Engineer: What is the target, and where is its site?

Analyst: It is a DUF403 domain-containing protein from Pseudomonadota. The site is a broad, mostly helical surface, met by a 91-residue minibinder with three helices. All structures and binding outcomes here are computed, not measured.

Engineer: The target sequence is: MNLRPIIAERVEHLCAAMGTALYQVQGVEEILAKYHSIAFKLSDSPTLQEINNEFDRNFSHTAGMLVGLLRNERGADDQIAKRLSEFVDERAWLVHKLRRTDYLSLRDESGFQAVMRRVAQLENECEQLIELFHSLLVEYFISLGTPREHIEKEHEKALREIYGE

The starting binder, our current lead, is: MSWFNFPELDLDTPEGRFEYYLRMIAIVNSMLNDHLELLIELKNSGDPEKEKMFRIRQKHLKGVLEHLLQYGPPTPEEIARLKAEAIAEVN

Here is the predicted structure of the unmutated complex.
Amino acid sequence: MNLRPIIAERVEHLCAAMGTALYQVQGVEEILAKYHSIAFKLSDSPTLQEINNEFDRNFSHTAGMLVGLLRNERGADDQIAKRLSEFVDERAWLVHKLRRTDYLSLRDESGFQAVMRRVAQLENECEQLIELFHSLLVEYFISLGTPREHIEKEHEKALREIYGE
Amino acid sequence: MSWFNFPELDLDTPEGRFEYYLRMIAIVNSMLNDHLELLIELKNSGDPEKEKMFRIRQKHLKGVLEHLLQYGPPTPEEIARLKAEAIAEVN
Repeated sequence: MNLRPIIAERVEHLCAAMGTALYQVQGVEEILAKYHSIAFKLSDSPTLQEINNEFDRNFSHTAGMLVGLLRNERGADDQIAKRLSEFVDERAWLVHKLRRTDYLSLRDESGFQAVMRRVAQLENECEQLIELFHSLLVEYFISLGTPREHIEKEHEKALREIYGE
Repeated sequence: MSWFNFPELDLDTPEGRFEYYLRMIAIVNSMLNDHLELLIELKNSGDPEKEKMFRIRQKHLKGVLEHLLQYGPPTPEEIARLKAEAIAEVN
């Protein structure tokens, strides 16, 4: 049996899964950076331009900074701080460690499926975090008296922007 | 209740799920940007009452985030309590 076509197909599937997960990881990191800036940084950086410049400089550090703040203020046993720390660790595995630690997994169906599951688990965690932040923001805006119709219009506006409409 | 109604997306496929969460990421970011812009306007308004509103809202949102990260999503009653705490702390 020639294993080269099988390994090539596994490479293609793994790269597609990694690309999808990375995109969602970057989406979660952007959300975390903005939330952190709103909650902790506005008293120190009063302009939108200064805040956007900070996002550009420190994009990859923001989840780690938020975890550090929570551990300092709330303690290391904080359940959500632990969840975010695990997210940071899995992101580091995806970006920096996967090839080095799992590159031989492509030879073996069981190993290949284990790596694919770990990538899928990270993607699923991103999806759950995105849902959580959306729900939180909706409830927060409702608490401010924002009408449902306004929230729906903001959703539609965001969609038009990403599709160039 | 779901705030997302994308009937054209097939969530049983990887492509449909990816596009669904691409849309959700954009929506959450837009909501954060809009709120950030409002807070900056309040902070830089030069109006003492608006600057006080800024401090209350920032502390309220900080408390909501901390609650979420420590205990999970707050109930509407917990969001209201965190608002009252923010008001008291600023006053």

Would you expect D34H with H60A to loosen its hold on the target?

Analyst: No, the predicted hold is about unchanged. D34H, in helix 1, removes a negative charge near the target's Glu154, while H60A, in helix 2, gives up most of its packing against target Tyr140. Relieved repulsion may offset lost packing, or neither may matter much. The starting design stays.

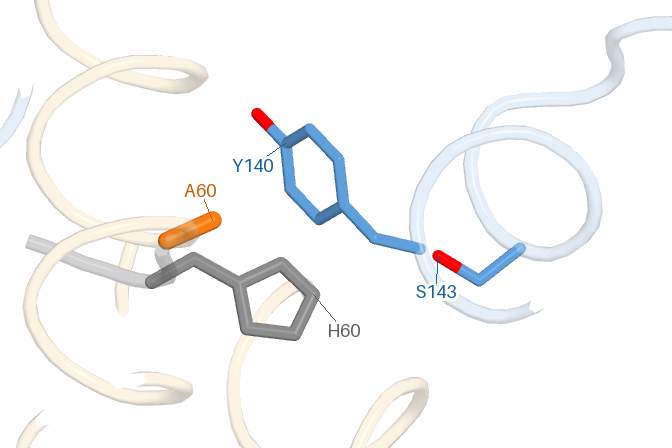
H60A beside target Tyr140 and Ser143, with the old side chain gray, the new one orange and target residues blue. Each close-up shows one of several predicted models, with close polar atoms joined by dashes; the discussion ignores those that don't recur across predictions.

Engineer: In which direction do K43L and I79K shift affinity?

Analyst: Sharply downward, in the prediction. Lys43 in helix 1 rests against target Ser43 and Pro46, whereas leucine only grazes Ile51. In helix 3, Lys79 adds a salt bridge to target Glu139, but binder Leu68, Pro73 and Pro74 lose hydrophobic contacts, which may outweigh it. Neither mutation is kept.

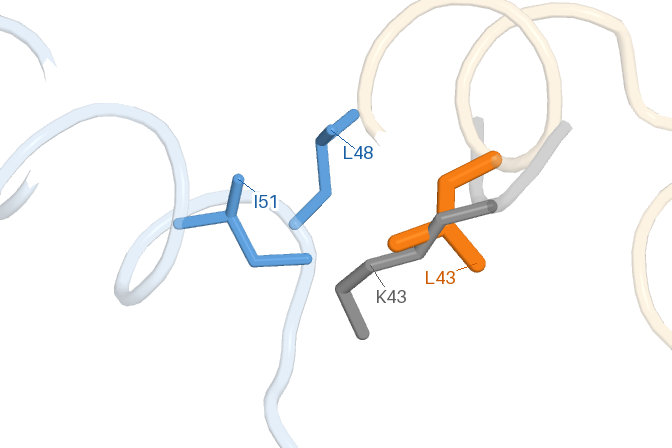
K43L near target Leu48 and Ile51, with the old binder laid onto the new pose.

Engineer: Is the binder worse than the current lead after R17K and K43L?

Analyst: Yes, it is predicted to bind worse. Lys17 in helix 1 preserves arginine's salt bridge to target Glu127. Leu43 keeps target Pro46 but loses Ser43, and binder Arg57 loses its backbone hydrogen bond to target Tyr140. The conserved bridge makes K43L the likelier cause, though this step doesn't isolate it.

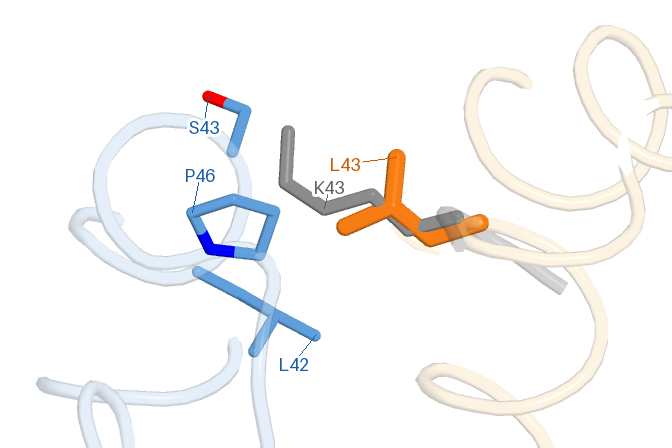
K43L beside target Leu42, Ser43 and Pro46.

Engineer: Do E66Y and I79K impair binding?

Analyst: Yes, modelled binding is severely impaired. In helix 2, Glu66 pairs with target Arg74 despite the like-charged Glu73 nearby. Tyrosine trades that bridge for a hydrogen bond to Glu73 and packing against target Leu70, Arg74 and Ile80. Lys79 again bridges to target Glu139. These plausible contacts don't explain so large a drop.

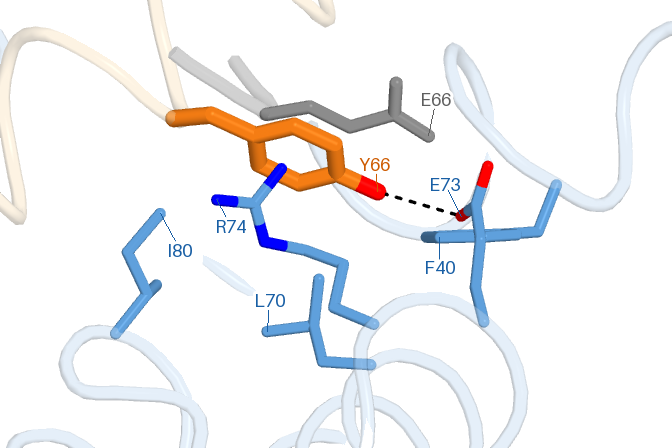
E66Y among target Phe40, Leu70, Glu73, Arg74 and Ile80.

Engineer: Is a variant with L22A and L65F likely to gain or lose affinity?

Analyst: It is predicted to gain, and becomes the current lead. Ala22 in helix 1 still touches target Tyr23 but gives up Ile162. Phe65 in helix 2 keeps leucine's contact with target Tyr35 and also reaches the target's Phe40 and Leu69. The larger ring may fill this hydrophobic patch better, although either mutation could contribute.

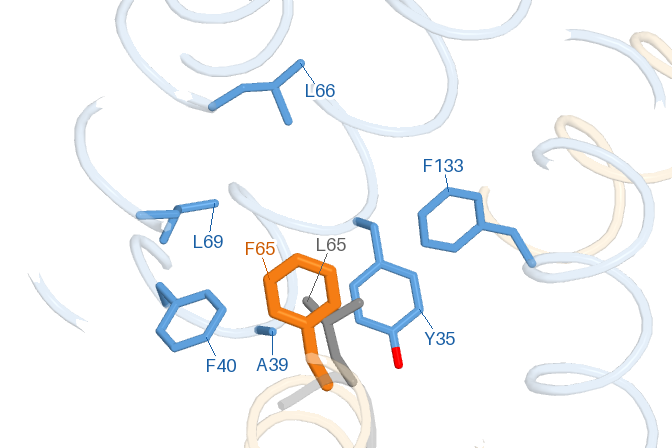
L65F among target Tyr35, Phe40 and Leu69.

Engineer: What would you expect from I40L with G72P?

Analyst: Expect much weaker binding. Leu40 in helix 1 retains target Leu48 and Ile51 and adds Leu42. The binder's loop residue Gly72, however, makes a backbone hydrogen bond to target Asp77 that disappears with proline. Proline lacks an amide hydrogen and restricts the backbone, so it may suit this loop poorly.

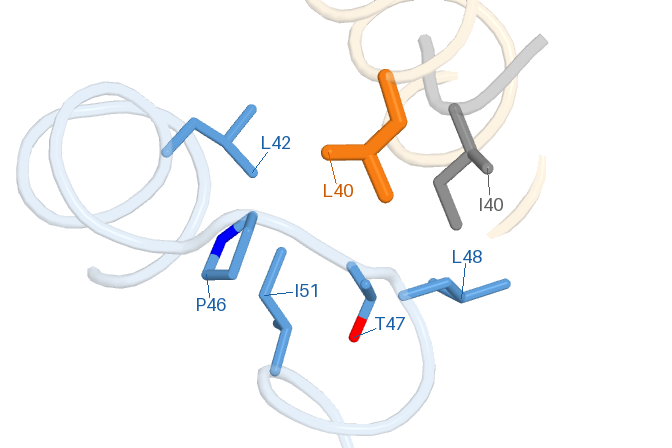
I40L beside target Leu42, Leu48 and Ile51.

Engineer: Would L36N and N44F loosen the hold?

Analyst: Yes, the predicted hold loosens greatly, and the variant cannot be placed reliably. In the current lead's helix 1, Leu36 nestles among target Ile38, Leu42, Leu48, Ile51 and Phe55, while Asn44 hydrogen-bonds to the backbone of target Pro46. The mutations would put a polar amide in an oily patch and remove a hydrogen-bonding side chain; either could hurt.

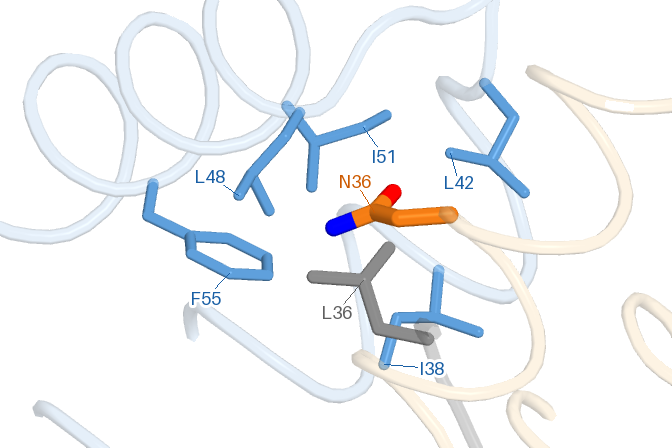
L36N laid onto the earlier design's pose, near target Ile38, Leu42, Leu48, Ile51 and Phe55.

Engineer: Which way does affinity move with A26E and K43P?

Analyst: Far downward, as modelled. Glu26 touches target Ile162 as alanine does, but brings a charge to a hydrophobic neighbour. Pro43 loses lysine's contact with target Pro46 and may distort helix 1, which carries both mutations. The current lead stands.

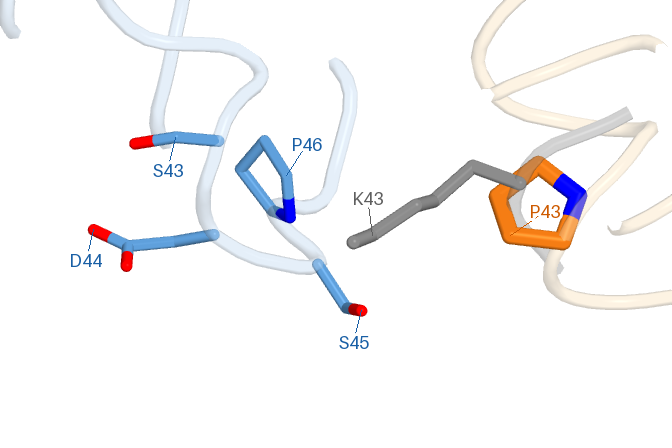
K43P beside target Ser43, Asp44, Ser45 and Pro46.

Engineer: Is the binder any worse after R17S and L61F?

Analyst: No, predicted binding is about the same. Ser17 gives up the current lead's salt bridge to target Glu123. Phe61 in helix 2 keeps target Tyr35, Ile38 and Tyr140 and adds Ala39. The bridge may be dispensable, or the extra packing may compensate. Neither mutation is carried forward.

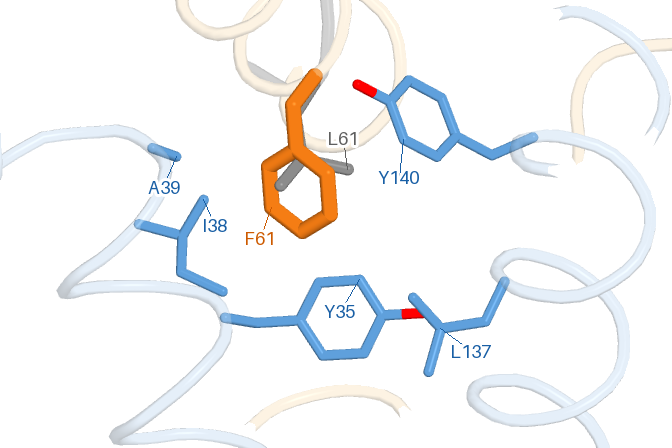
L61F among target Tyr35, Ile38, Ala39 and Tyr140.

Engineer: Does L32K with K43L impair binding?

Analyst: Yes, heavily in the prediction, which leaves no trustworthy arrangement of the complex. Leu32 in helix 1 lies against target Ile31, Lys34, Tyr35, Ile38 and Leu137. Lysine would probably bury a charge there, next to another positive residue. K43L also replaces the lysine touching target Pro46, so the blame can't be divided.

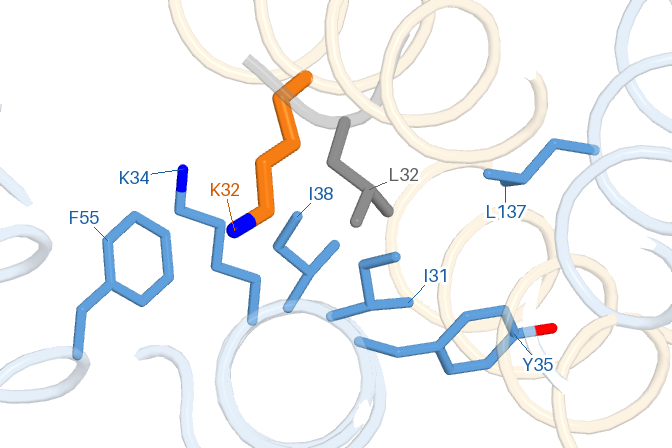
L32K laid onto the earlier design's pose, near target Ile31, Lys34, Tyr35, Ile38 and Leu137.

Engineer: Would the binder gain or lose affinity with L69V and I79V?

Analyst: Likely neither; computed affinity holds, and the current lead stays. Val69 in helix 2 keeps target Glu73 and adds Leu70, but loses a backbone hydrogen bond with Asp77. Val79 rests on target Glu139 as isoleucine does. Position 79 seems to accept a smaller hydrophobic residue, whereas both lysine variants fare badly.

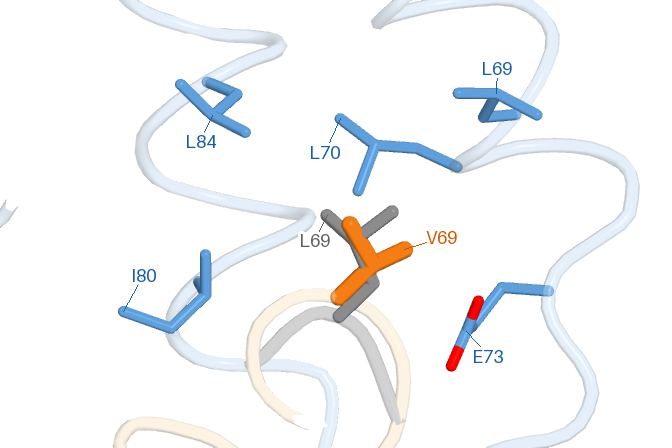
L69V near target Leu70, Glu73 and Ile80.

Engineer: What should I expect from M1N and R23Q?

Analyst: Expect weaker binding. Neither residue at the binder's first position has a stable partner. In helix 1, Gln23 retains arginine's contact with target Leu159 and its hydrogen bond to Tyr163, but no longer lies against that ring. Arginine's longer reach may matter, and binder Phe4 and Pro14 lose contacts too.

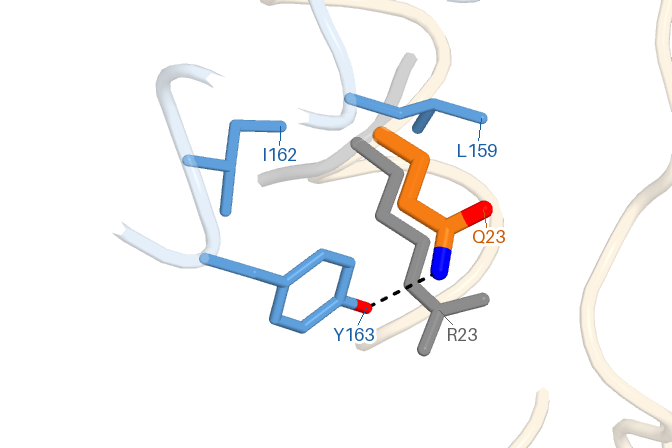
R23Q beside target Leu159, Ile162 and Tyr163.

Engineer: Would you expect R57Y and Q58Y to loosen the hold?

Analyst: No, they tighten the predicted hold, and this becomes the current lead. Both sit in helix 2. Tyr57 preserves the backbone hydrogen bond to target Tyr140 and the contact with Leu144. Where Gln58 only brushes the target, Tyr58 lies against its loop residues Asp44 and Pro46. That broad ring may supply the gain, but the mutations aren't separated.

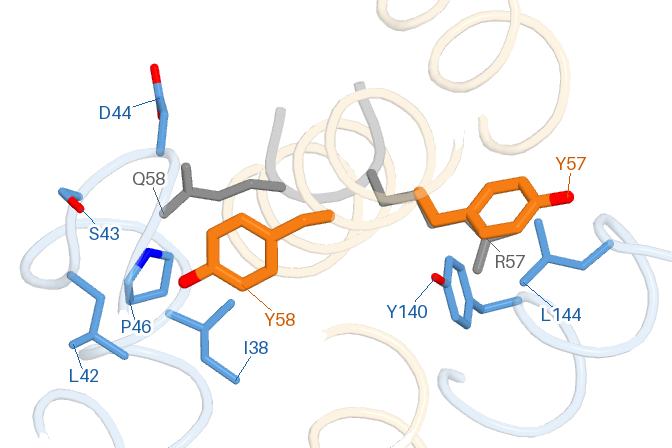
Q58Y and R57Y with target Asp44, Pro46, Tyr140 and Leu144.

Engineer: Predict how I25K and F54L shift affinity.

Analyst: Downward; a large drop is expected. Ile25 in helix 1 fits against target Tyr23, Gly27 and Ile130. Lysine exchanges that for a salt bridge to target Glu30, probably poor compensation for snug nonpolar packing. In helix 2, Leu54 also loses phenylalanine's contact with target Ser45.

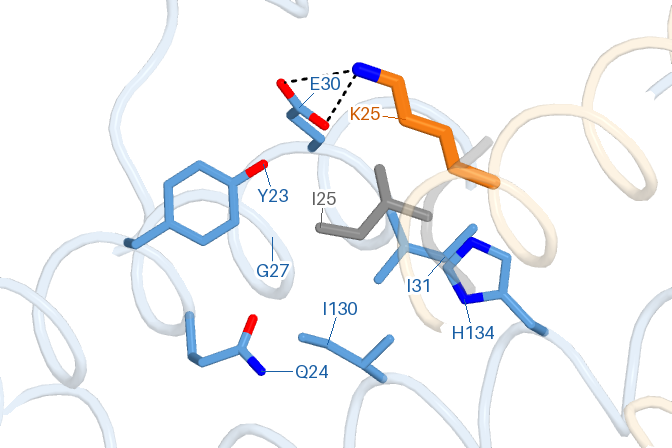
I25K among target Tyr23, Gly27, Glu30 and Ile130.

Engineer: Is the binder worse than the current lead after V64R and K83P?

Analyst: Yes, it binds worse as modelled. Val64 in helix 2 covers target Leu136; arginine instead meets Tyr140 and hydrogen-bonds to Ser143. Pro83 loses lysine's hydrogen bond to the backbone of that serine and may strain helix 3. Either loss could account for the decline.

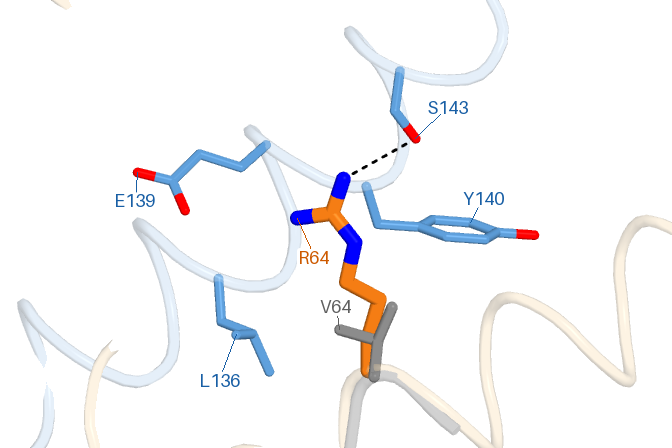
V64R near target Leu136, Tyr140 and Ser143.

Engineer: Do F4W and Q70N impair binding?

Analyst: No, predicted binding is left intact. Trp4, in the binder's opening loop, covers target Glu131 and His134 just as phenylalanine does. The shorter Asn70 in helix 2 only skims target Phe40 and loses a backbone hydrogen bond with Asp77, apparently at little cost. Neither is adopted.

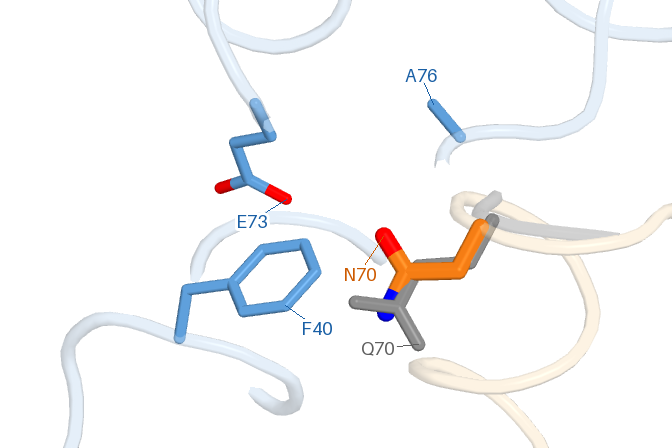
Q70N near target Phe40, Glu73 and Ala76.

Engineer: Is L32I with N33H likely to gain or lose affinity?

Analyst: Neither; affinity is expected to hold. In helix 1, Ile32 keeps target Tyr35 and trades Lys34 and Ile38 for Leu137. His33 engages target Lys34 and Phe55, which asparagine hardly reaches, and hydrogen-bonds to the lysine. Staying hydrophobic may explain why isoleucine is tolerated at position 32. The current lead stays.

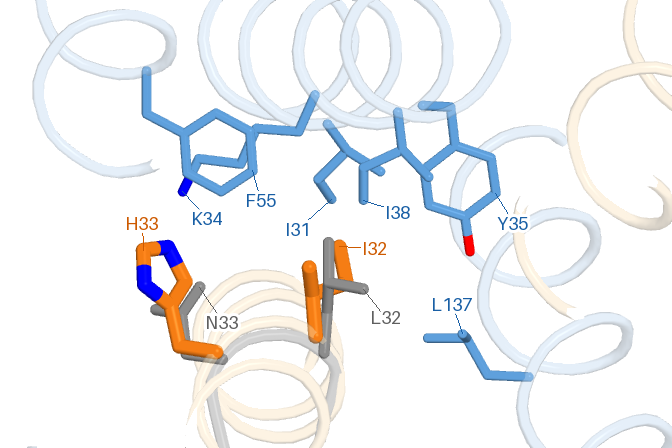
L32I and N33H among target Lys34, Tyr35, Phe55 and Leu137.

Engineer: Which design is best overall?

Analyst: The one carrying L22A, L65F, R57Y and Q58Y. It is predicted to bind far better than the start, with a confidently modelled interface. Its sequence is: MSWFNFPELDLDTPEGRFEYYARMIAIVNSMLNDHLELLIELKNSGDPEKEKMFRIYYKHLKGVFEHLLQYGPPTPEEIARLKAEAIAEVN

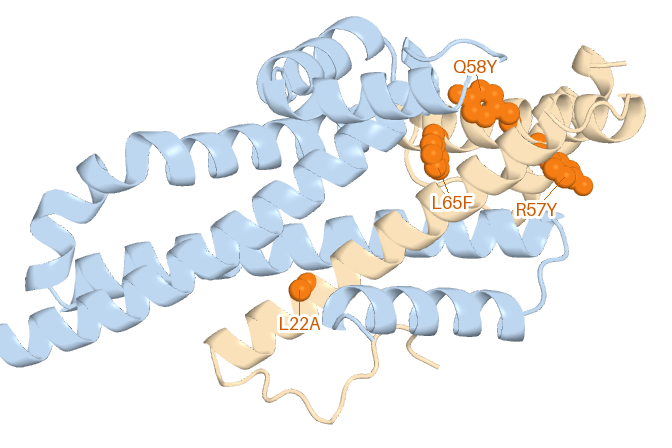
The final complex, with the target pale blue, the binder pale orange and side chains changed from the start as orange spheres.

Engineer: So what does this target want from a binder?

Analyst: The predictions favor a hydrophobic face on helix 1, with Ile25, Leu32 or Ile32, and Leu36 covering the target's Tyr23, Tyr35, Ile38, Phe55 and Ile130. On helix 2 they favor aromatic rings: Phe65, which ends up against target Tyr35, Ile38, Leu136 and Leu137, Tyr57 on target Leu144, and Tyr58 on the loop around target Pro46. They also favor keeping the long Arg23 against target Tyr163, Lys43 beside that loop, and a branched hydrophobic residue at binder position 79.

Since the mutations come in pairs, these individual preferences are inferences. The predictions argue against charged or polar residues on the hydrophobic face, even when a salt bridge results, and against prolines where the binder's Lys43, Gly72 and Lys83 sit.